# Fitting a helical minibinder to a LysR substrate-binding domain

The site on this target, a LysR substrate-binding domain-containing protein from Bacillota, poses a mixed chemical problem. Its strands and loops present tyrosine rings among small polar residues and positive charges, so a binder must cover nonpolar surface while satisfying the polar groups beside it.

Target sequence: MYQWISGSSFACQVTFYATNITLNSAACSHFENIRWVRIGMDPQHKKVAIEPLKKQQIDLGIIPKDQLQKLSLGKGYGRISSKSVMHAIYTQLHVPVDTVKYPAVFNEEQNLLEIDCAQPQ

Starting 63-residue binder: NPPPAPLNPAEKRAFIAYLRRLVREFRRRNGGEVTEEEMQALFNQVDEYGSDDLEEALFEAMD

All structures and outcomes here are computed, and none is measured in an experiment.

At the start, binder Met39, Phe43 and Phe59 surround target Tyr77, while binder Glu36, Asp47, Asp52 and Glu55 form salt bridges. Each trial makes replacements in the binder and is compared with the baseline, the best design so far. Replacements carry forward only where stated.

## Trial 1: p.Ala10Gly, p.Asp63Gln

Q: What do glycine in helix 1 and glutamine at the C-terminus do?

A: Predicted affinity is lower. Ala10 has no stable contact and Asp63 only grazes target Lys75, yet the variant cannot be placed reliably. Glycine may destabilize its helix.

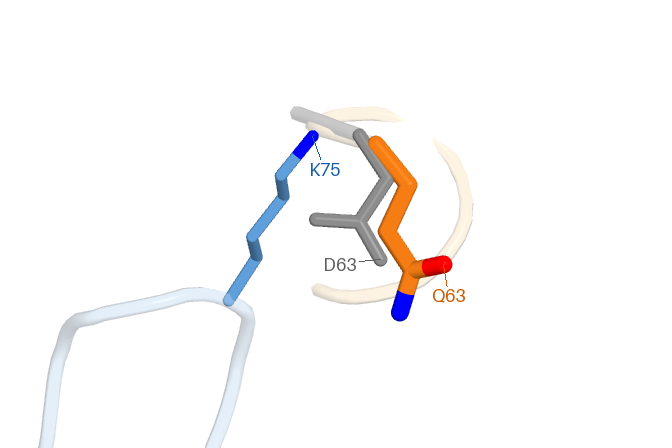
Binder p.Asp63Gln is shown with target Lys75, with the old side chain gray, the new one orange and the target blue. Dashes in these pictures mark polar contacts in a single prediction; some don't hold up in repeat predictions, and the text doesn't count them.

## Trial 2: p.Met39Arg, p.Gly50Glu

Q: What follows from adding charges to helix 2 and the next loop?

A: Predicted affinity is essentially unchanged, and the baseline stays. Arg39 rests against target Tyr77 as methionine does. Glu50 newly brushes target Lys83, and binder Phe59 gains packing on target Arg79, without net benefit.

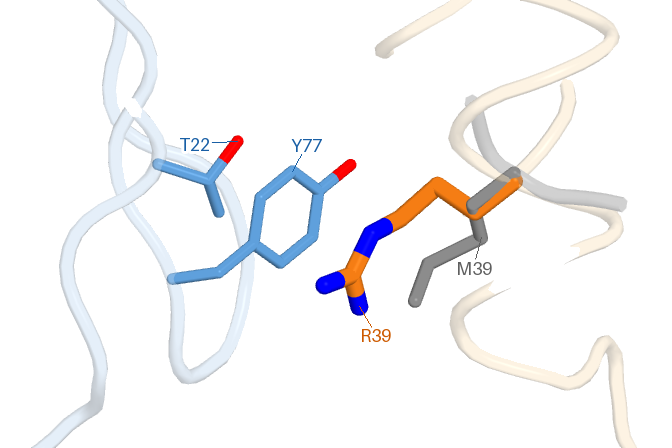
Binder p.Met39Arg appears with target Thr22 and Tyr77.

## Trial 3: p.Phe59Ile, p.Ala61Ile, p.Met62Leu

Q: How does helix 3 fare with branched aliphatic side chains?

A: The design is predicted to bind much more tightly and becomes the baseline. Phe59 presses on target Ser72, Leu73, Gly74 and Tyr77, whereas Ile59 only skims them. Leu62 adds a light touch on that tyrosine, and position 61 stays out of contact. Less bulk at 59 may help the helix settle, but no replacement is tested alone.

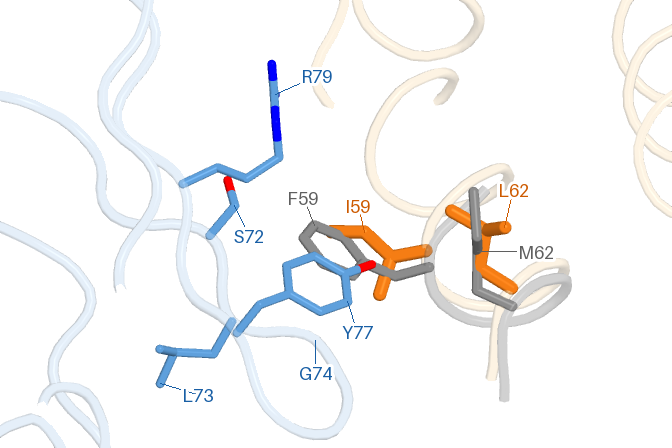
Binder p.Phe59Ile and p.Met62Leu appear with target Ser72 to Gly74 and Tyr77.

## Trial 4: p.Met39Lys, p.Ile59Met

Q: What about lysine in helix 2 and methionine in helix 3?

A: Predicted affinity is much lower. Met59 makes fuller contact than isoleucine, but positions 39 and 43 lose their packing on target Tyr77, and binder Glu36 loses its salt bridge to target Lys101. Either replacement could be displacing helix 2.

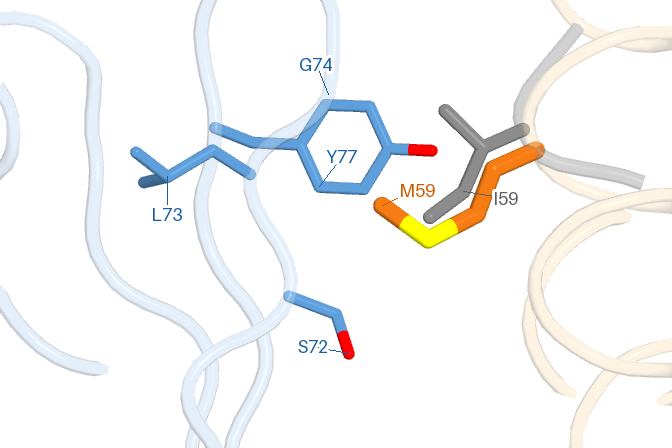
Binder p.Ile59Met appears with target Ser72 to Gly74 and Tyr77.

## Trial 5: p.Lys12Ala, p.Met39Arg

Q: What if helix 1 loses a positive charge and helix 2 gains one?

A: Predicted affinity is higher, and both replacements carry forward. Position 12 has no stable contact either way. Arg39 retains the packing on target Tyr77, whose ring may suit a flat, cationic guanidinium group. Arginine brings no net gain in trial 2, however, so its surroundings or Ala12 may matter.

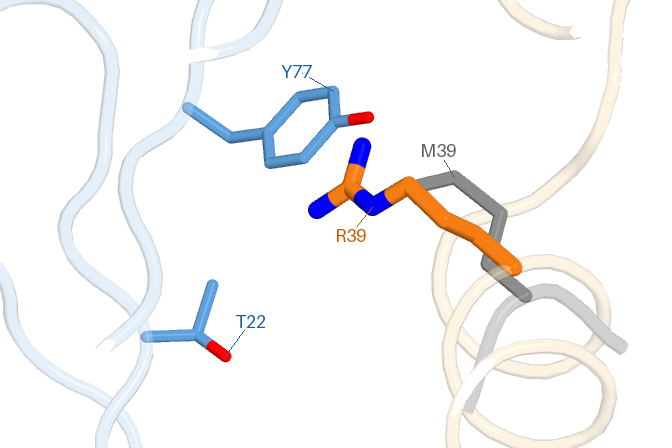
Binder p.Met39Arg appears with target Thr22 and Tyr77.

## Trial 6: p.Asn44His, p.Asp63Gly

Q: How do histidine in helix 2 and a terminal glycine fare?

A: The design is predicted to bind more weakly. His44 lacks asparagine's faint contact with target Asn20. Gly63 gives up the hydrogen bond that Asp63 makes in this baseline to the backbone of target Lys75. Either loss could contribute.

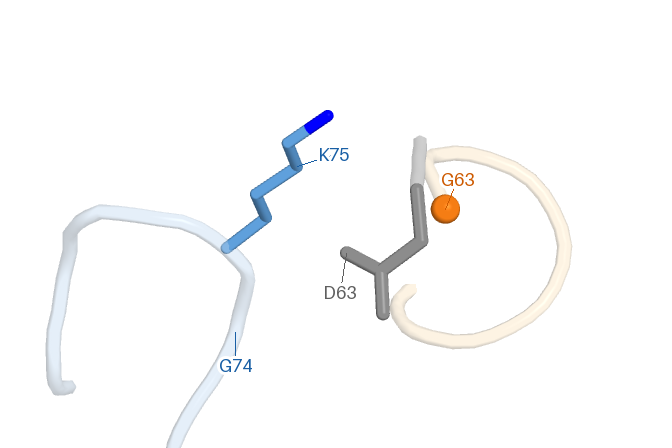
Binder p.Asp63Gly appears with target Gly74 and Lys75.

## Trial 7: p.Glu48Pro, p.Asp63Gln

Q: What comes of replacing acids late in helix 2 and at the C-terminus?

A: This variant is predicted to bind more tightly and becomes the baseline. Neither residue at 48 holds a target contact, and Gln63 merely grazes target Lys75, losing the backbone hydrogen bond. Binder Gln40 regains a hydrogen bond to target Asn20, perhaps because proline adjusts the helix end.

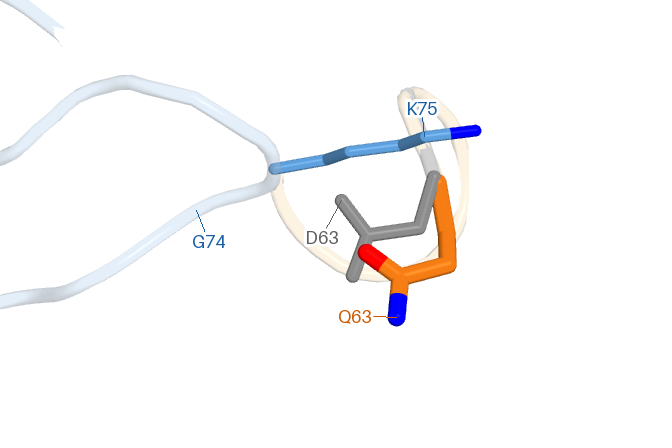
Binder p.Asp63Gln appears with target Gly74 and Lys75.

## Trial 8: p.Arg39Met, p.Ile59Phe, p.Leu62Met

Q: What happens when these positions in helices 2 and 3 revert?

A: Predicted affinity is far lower. Met39 still lies against target Tyr77, but Met62 loses leucine's light contact there. Phe59 packs more extensively than isoleucine, and binder Glu36 gains hydrogen bonds, so added contacts need not mean a better fit.

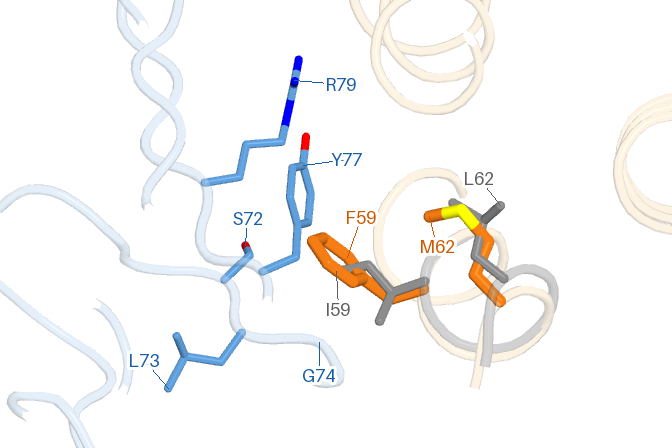
Binder p.Ile59Phe and p.Leu62Met appear with target Ser72 to Gly74, Tyr77 and Arg79.

## Trial 9: p.Glu36Leu, p.Ile59Thr

Q: What if helix 2 becomes less polar and helix 3 more so?

A: The design is predicted to bind far more weakly, and its placement is uncertain. Leucine cannot reproduce the Glu36 salt bridge to target Lys101, and threonine offers less nonpolar surface than isoleucine. Both are plausible costs.

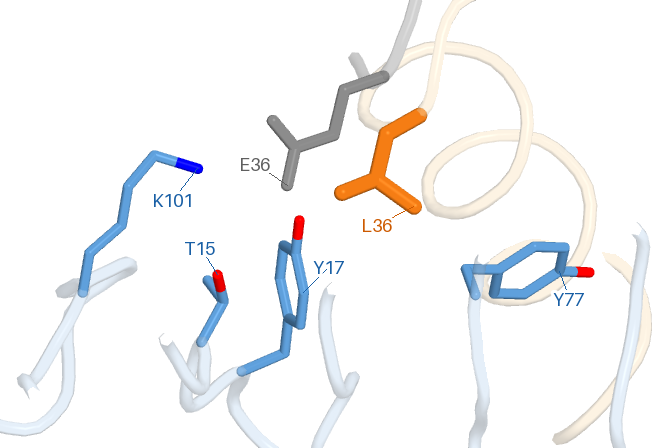
Binder p.Glu36Leu appears with target Thr15, Tyr17, Tyr77 and Lys101.

## Trial 10: p.Phe43Tyr, p.Glu55Leu, p.Leu62Ala

Q: How does an added hydroxyl in helix 2 combine with leucine and alanine in helix 3?

A: Predicted affinity is much lower, and no dependable complex emerges. In the baseline, Phe43 covers target Tyr77 and Arg79, Glu55 bonds to target Ser72 and Arg79, and Leu62 brushes the tyrosine. Leu55 cannot make those polar bonds, which may be part of the cause.

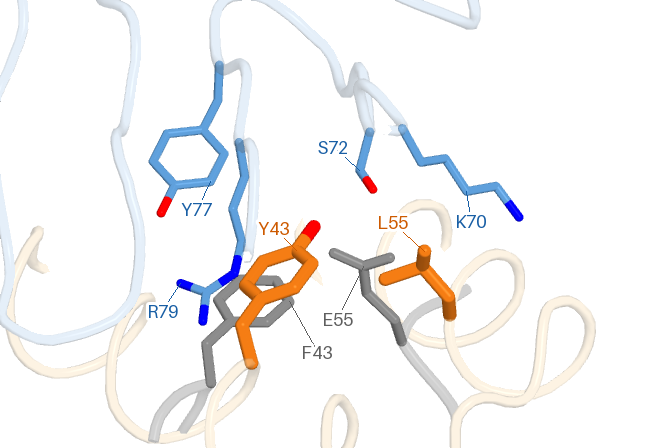
Binder p.Glu55Leu and p.Phe43Tyr appear with target Lys70, Ser72, Tyr77 and Arg79.

## Trial 11: p.Glu36Asp, p.Glu55Asp

Q: What does shortening an acid in each of helices 2 and 3 do?

A: The variant is predicted to bind much more weakly. Asp36 exchanges target Lys101 for target Tyr17 and Thr22, leaving the lysine to binder Glu37. Asp55 keeps target Arg79 but switches from target Ser72 to Ser81. Binder Asp47 and Asp52 lose their salt bridges and Phe43 leaves target Tyr77, suggesting that reach matters as well as charge.

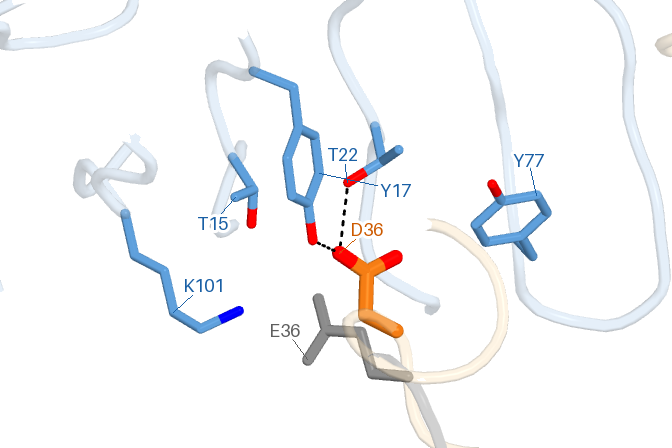
Binder p.Glu36Asp appears with target Tyr17, Thr22 and Lys101.

## Trial 12: p.Glu36Asp, p.Phe43Ile, p.Gln63Phe

Q: What about smaller side chains in helix 2 with a terminal aromatic ring?

A: Predicted affinity is far lower, with no trustworthy placement to inspect. Asp36 may fall short of target Lys101, and Ile43 lacks the flat ring that covers target Tyr77 and Arg79. The effect of Phe63, replacing a light contact with target Lys75, is unclear.

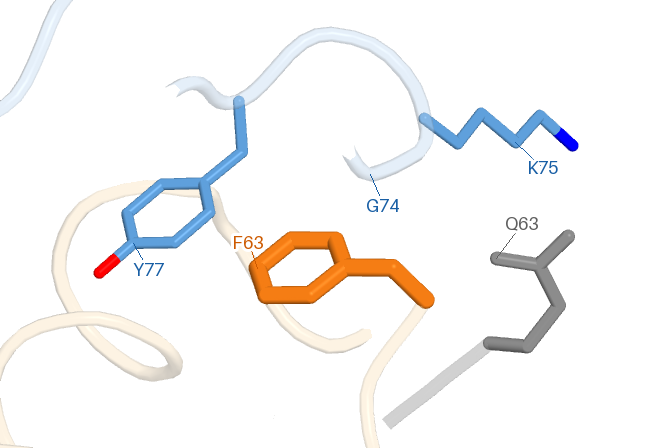
Binder p.Gln63Phe appears with target Gly74, Lys75 and Tyr77.

## Trial 13: p.Arg39Lys, p.Gln63Asp

Q: How do a different cation in helix 2 and a terminal acid fare?

A: The design is predicted to bind much more weakly. Asp63 recovers the backbone hydrogen bond to target Lys75 and packs against it, but Lys39 loses arginine's contact with target Tyr77. As in trial 4, positive charge alone seems insufficient at 39.

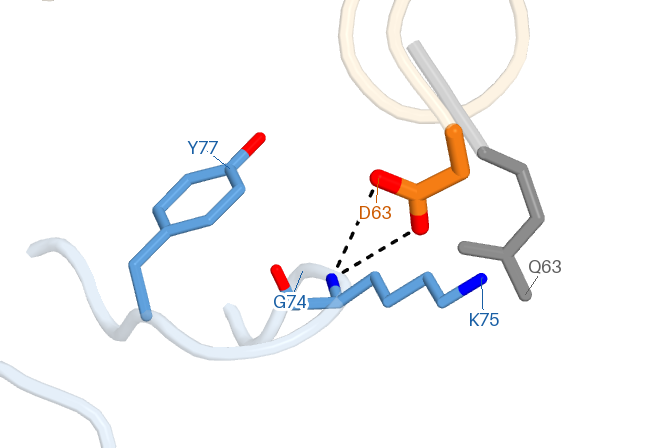
Binder p.Gln63Asp appears with target Gly74, Lys75 and Tyr77.

## Trial 14: p.Leu22Arg, p.Arg39Met, p.Pro48Glu

Q: What follows from arginine in helix 1 and two reversions in helix 2?

A: Predicted affinity is lower. Position 22 stays off the target, Met39 keeps the packing on target Tyr77, and Glu48 grazes target Lys83. Binder Gln40 loses its hydrogen bond to target Asn20, consistent with an indirect role for Pro48.

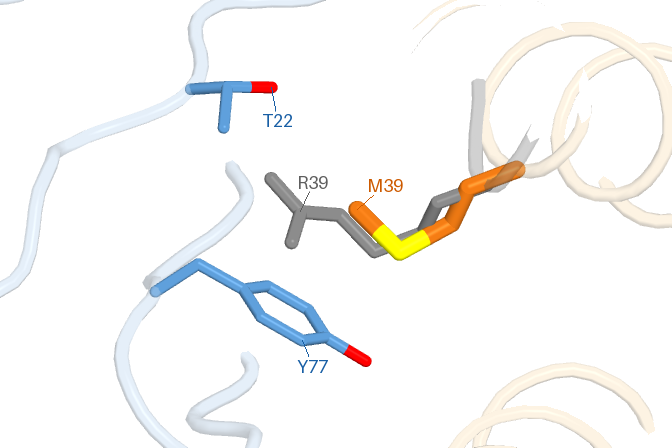
Binder p.Arg39Met appears with target Thr22 and Tyr77.

## Trial 15: p.Tyr18Asp, p.Ile59Met, p.Leu62Ala

Q: What if an acid in helix 1 accompanies methionine and alanine in helix 3?

A: This combination is predicted to bind far more weakly. Position 18 remains outside the interface, and Ala62 still brushes target Tyr77. Met59 packs more fully than isoleucine while binder Phe43 leaves that tyrosine, echoing trial 4. Asp18 might also disturb the binder's fold.

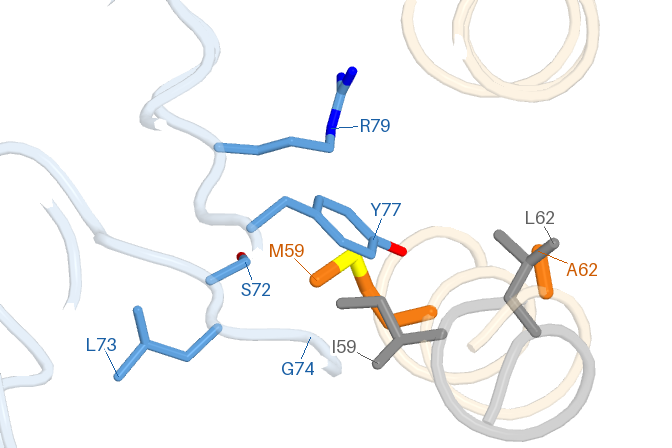
Binder p.Ile59Met and p.Leu62Ala appear with target Ser72 to Gly74 and Tyr77.

## Trial 16: p.Pro4Leu, p.Arg39Lys

Q: What do leucine in the N-terminal loop and lysine in helix 2 do?

A: Predicted affinity is much lower, and the binding arrangement is unresolved. Pro4 has no stable target contact, whereas Arg39 lies on target Tyr77. Given trials 4 and 13, lysine is the likelier cause.

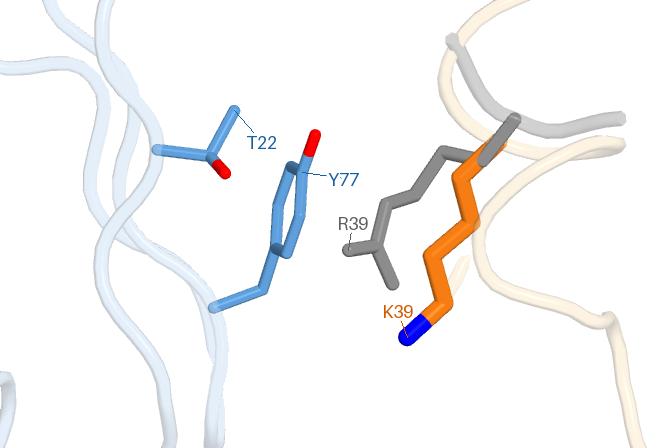
Binder p.Arg39Lys appears with target Thr22 and Tyr77.

## Trial 17: p.Phe43Tyr, p.Asp47Glu

Q: How does helix 2 respond to two slightly larger side chains?

A: The variant is predicted to bind much more weakly. Both positions keep their partners, including target Arg79. That arginine gains hydrogen bonds from binder Gln40 and Asn44 but loses its salt bridge to binder Glu55, and binder Asp52 loses packing on target Lys70. The extra bulk may upset this network.

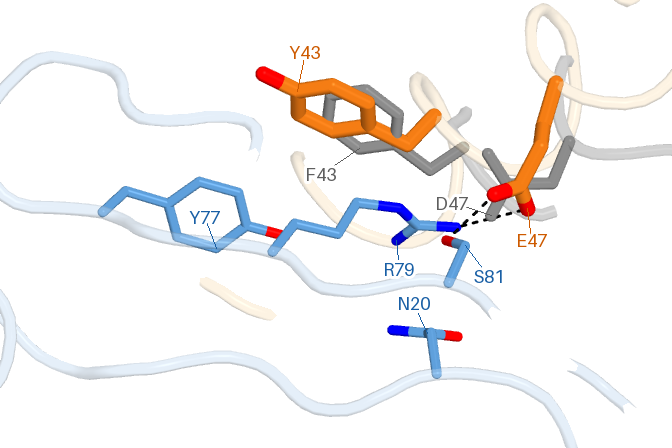
Binder p.Asp47Glu and p.Phe43Tyr appear with target Asn20, Tyr77, Arg79 and Ser81.

## Trial 18: p.Asp52Gly, p.Glu55Asp, p.Ile59Val

Q: What comes of trimming side chains along helix 3?

A: Predicted affinity is far lower. Gly52 gives up the salt bridge to target Lys70, and Asp55 again shifts from target Ser72 to Ser81. Val59 settles on target Tyr77 as binder Phe43 leaves it, and binder Asp47 loses its salt bridge to target Arg79. The resemblance to trial 11 suggests that Asp55 shifts the interface.

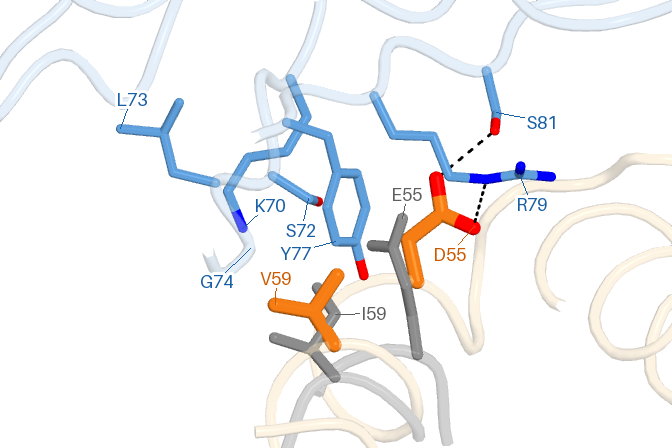
Binder p.Glu55Asp and p.Ile59Val appear with target Lys70, Ser72, Tyr77, Arg79 and Ser81.

## The resulting design

The best design comes from trial 7 and is predicted to bind far more tightly than the start, with a confidently modelled interface. It carries p.Lys12Ala, p.Met39Arg, p.Glu48Pro, p.Phe59Ile, p.Ala61Ile, p.Met62Leu and p.Asp63Gln.

Final sequence: NPPPAPLNPAEARAFIAYLRRLVREFRRRNGGEVTEEERQALFNQVDPYGSDDLEEALIEILQ

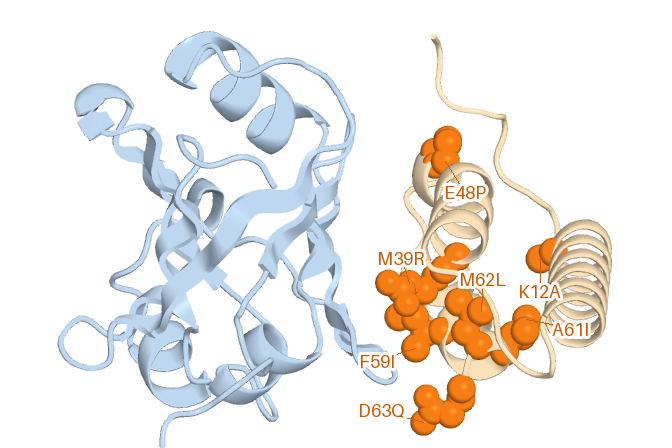
The whole final complex shows the target in pale blue and the binder in pale orange, with side chains that differ from the start as orange spheres.

## What this target wants from a binder

Because replacements always come in groups, preferences at single positions are inferences. Around target Tyr77, the predictions favor arginine at binder position 39, with methionine also able to pack, and phenylalanine at 43. Beside these they favor branched, lightly touching Ile59 and Leu62.

They also favor acids of the original lengths: binder Glu36 for target Lys101, Asp47 for target Arg79 and Ser81, Asp52 for target Lys70, and Glu55 for target Ser72 and Arg79. Binder Gln40 rests on target Tyr17 and offers its amide to target Asn20.

The predictions argue against lysine at 39, tyrosine or isoleucine at 43, and phenylalanine, methionine, threonine or valine at 59. They likewise disfavor removing or resizing the interface acids, even when the charge is preserved.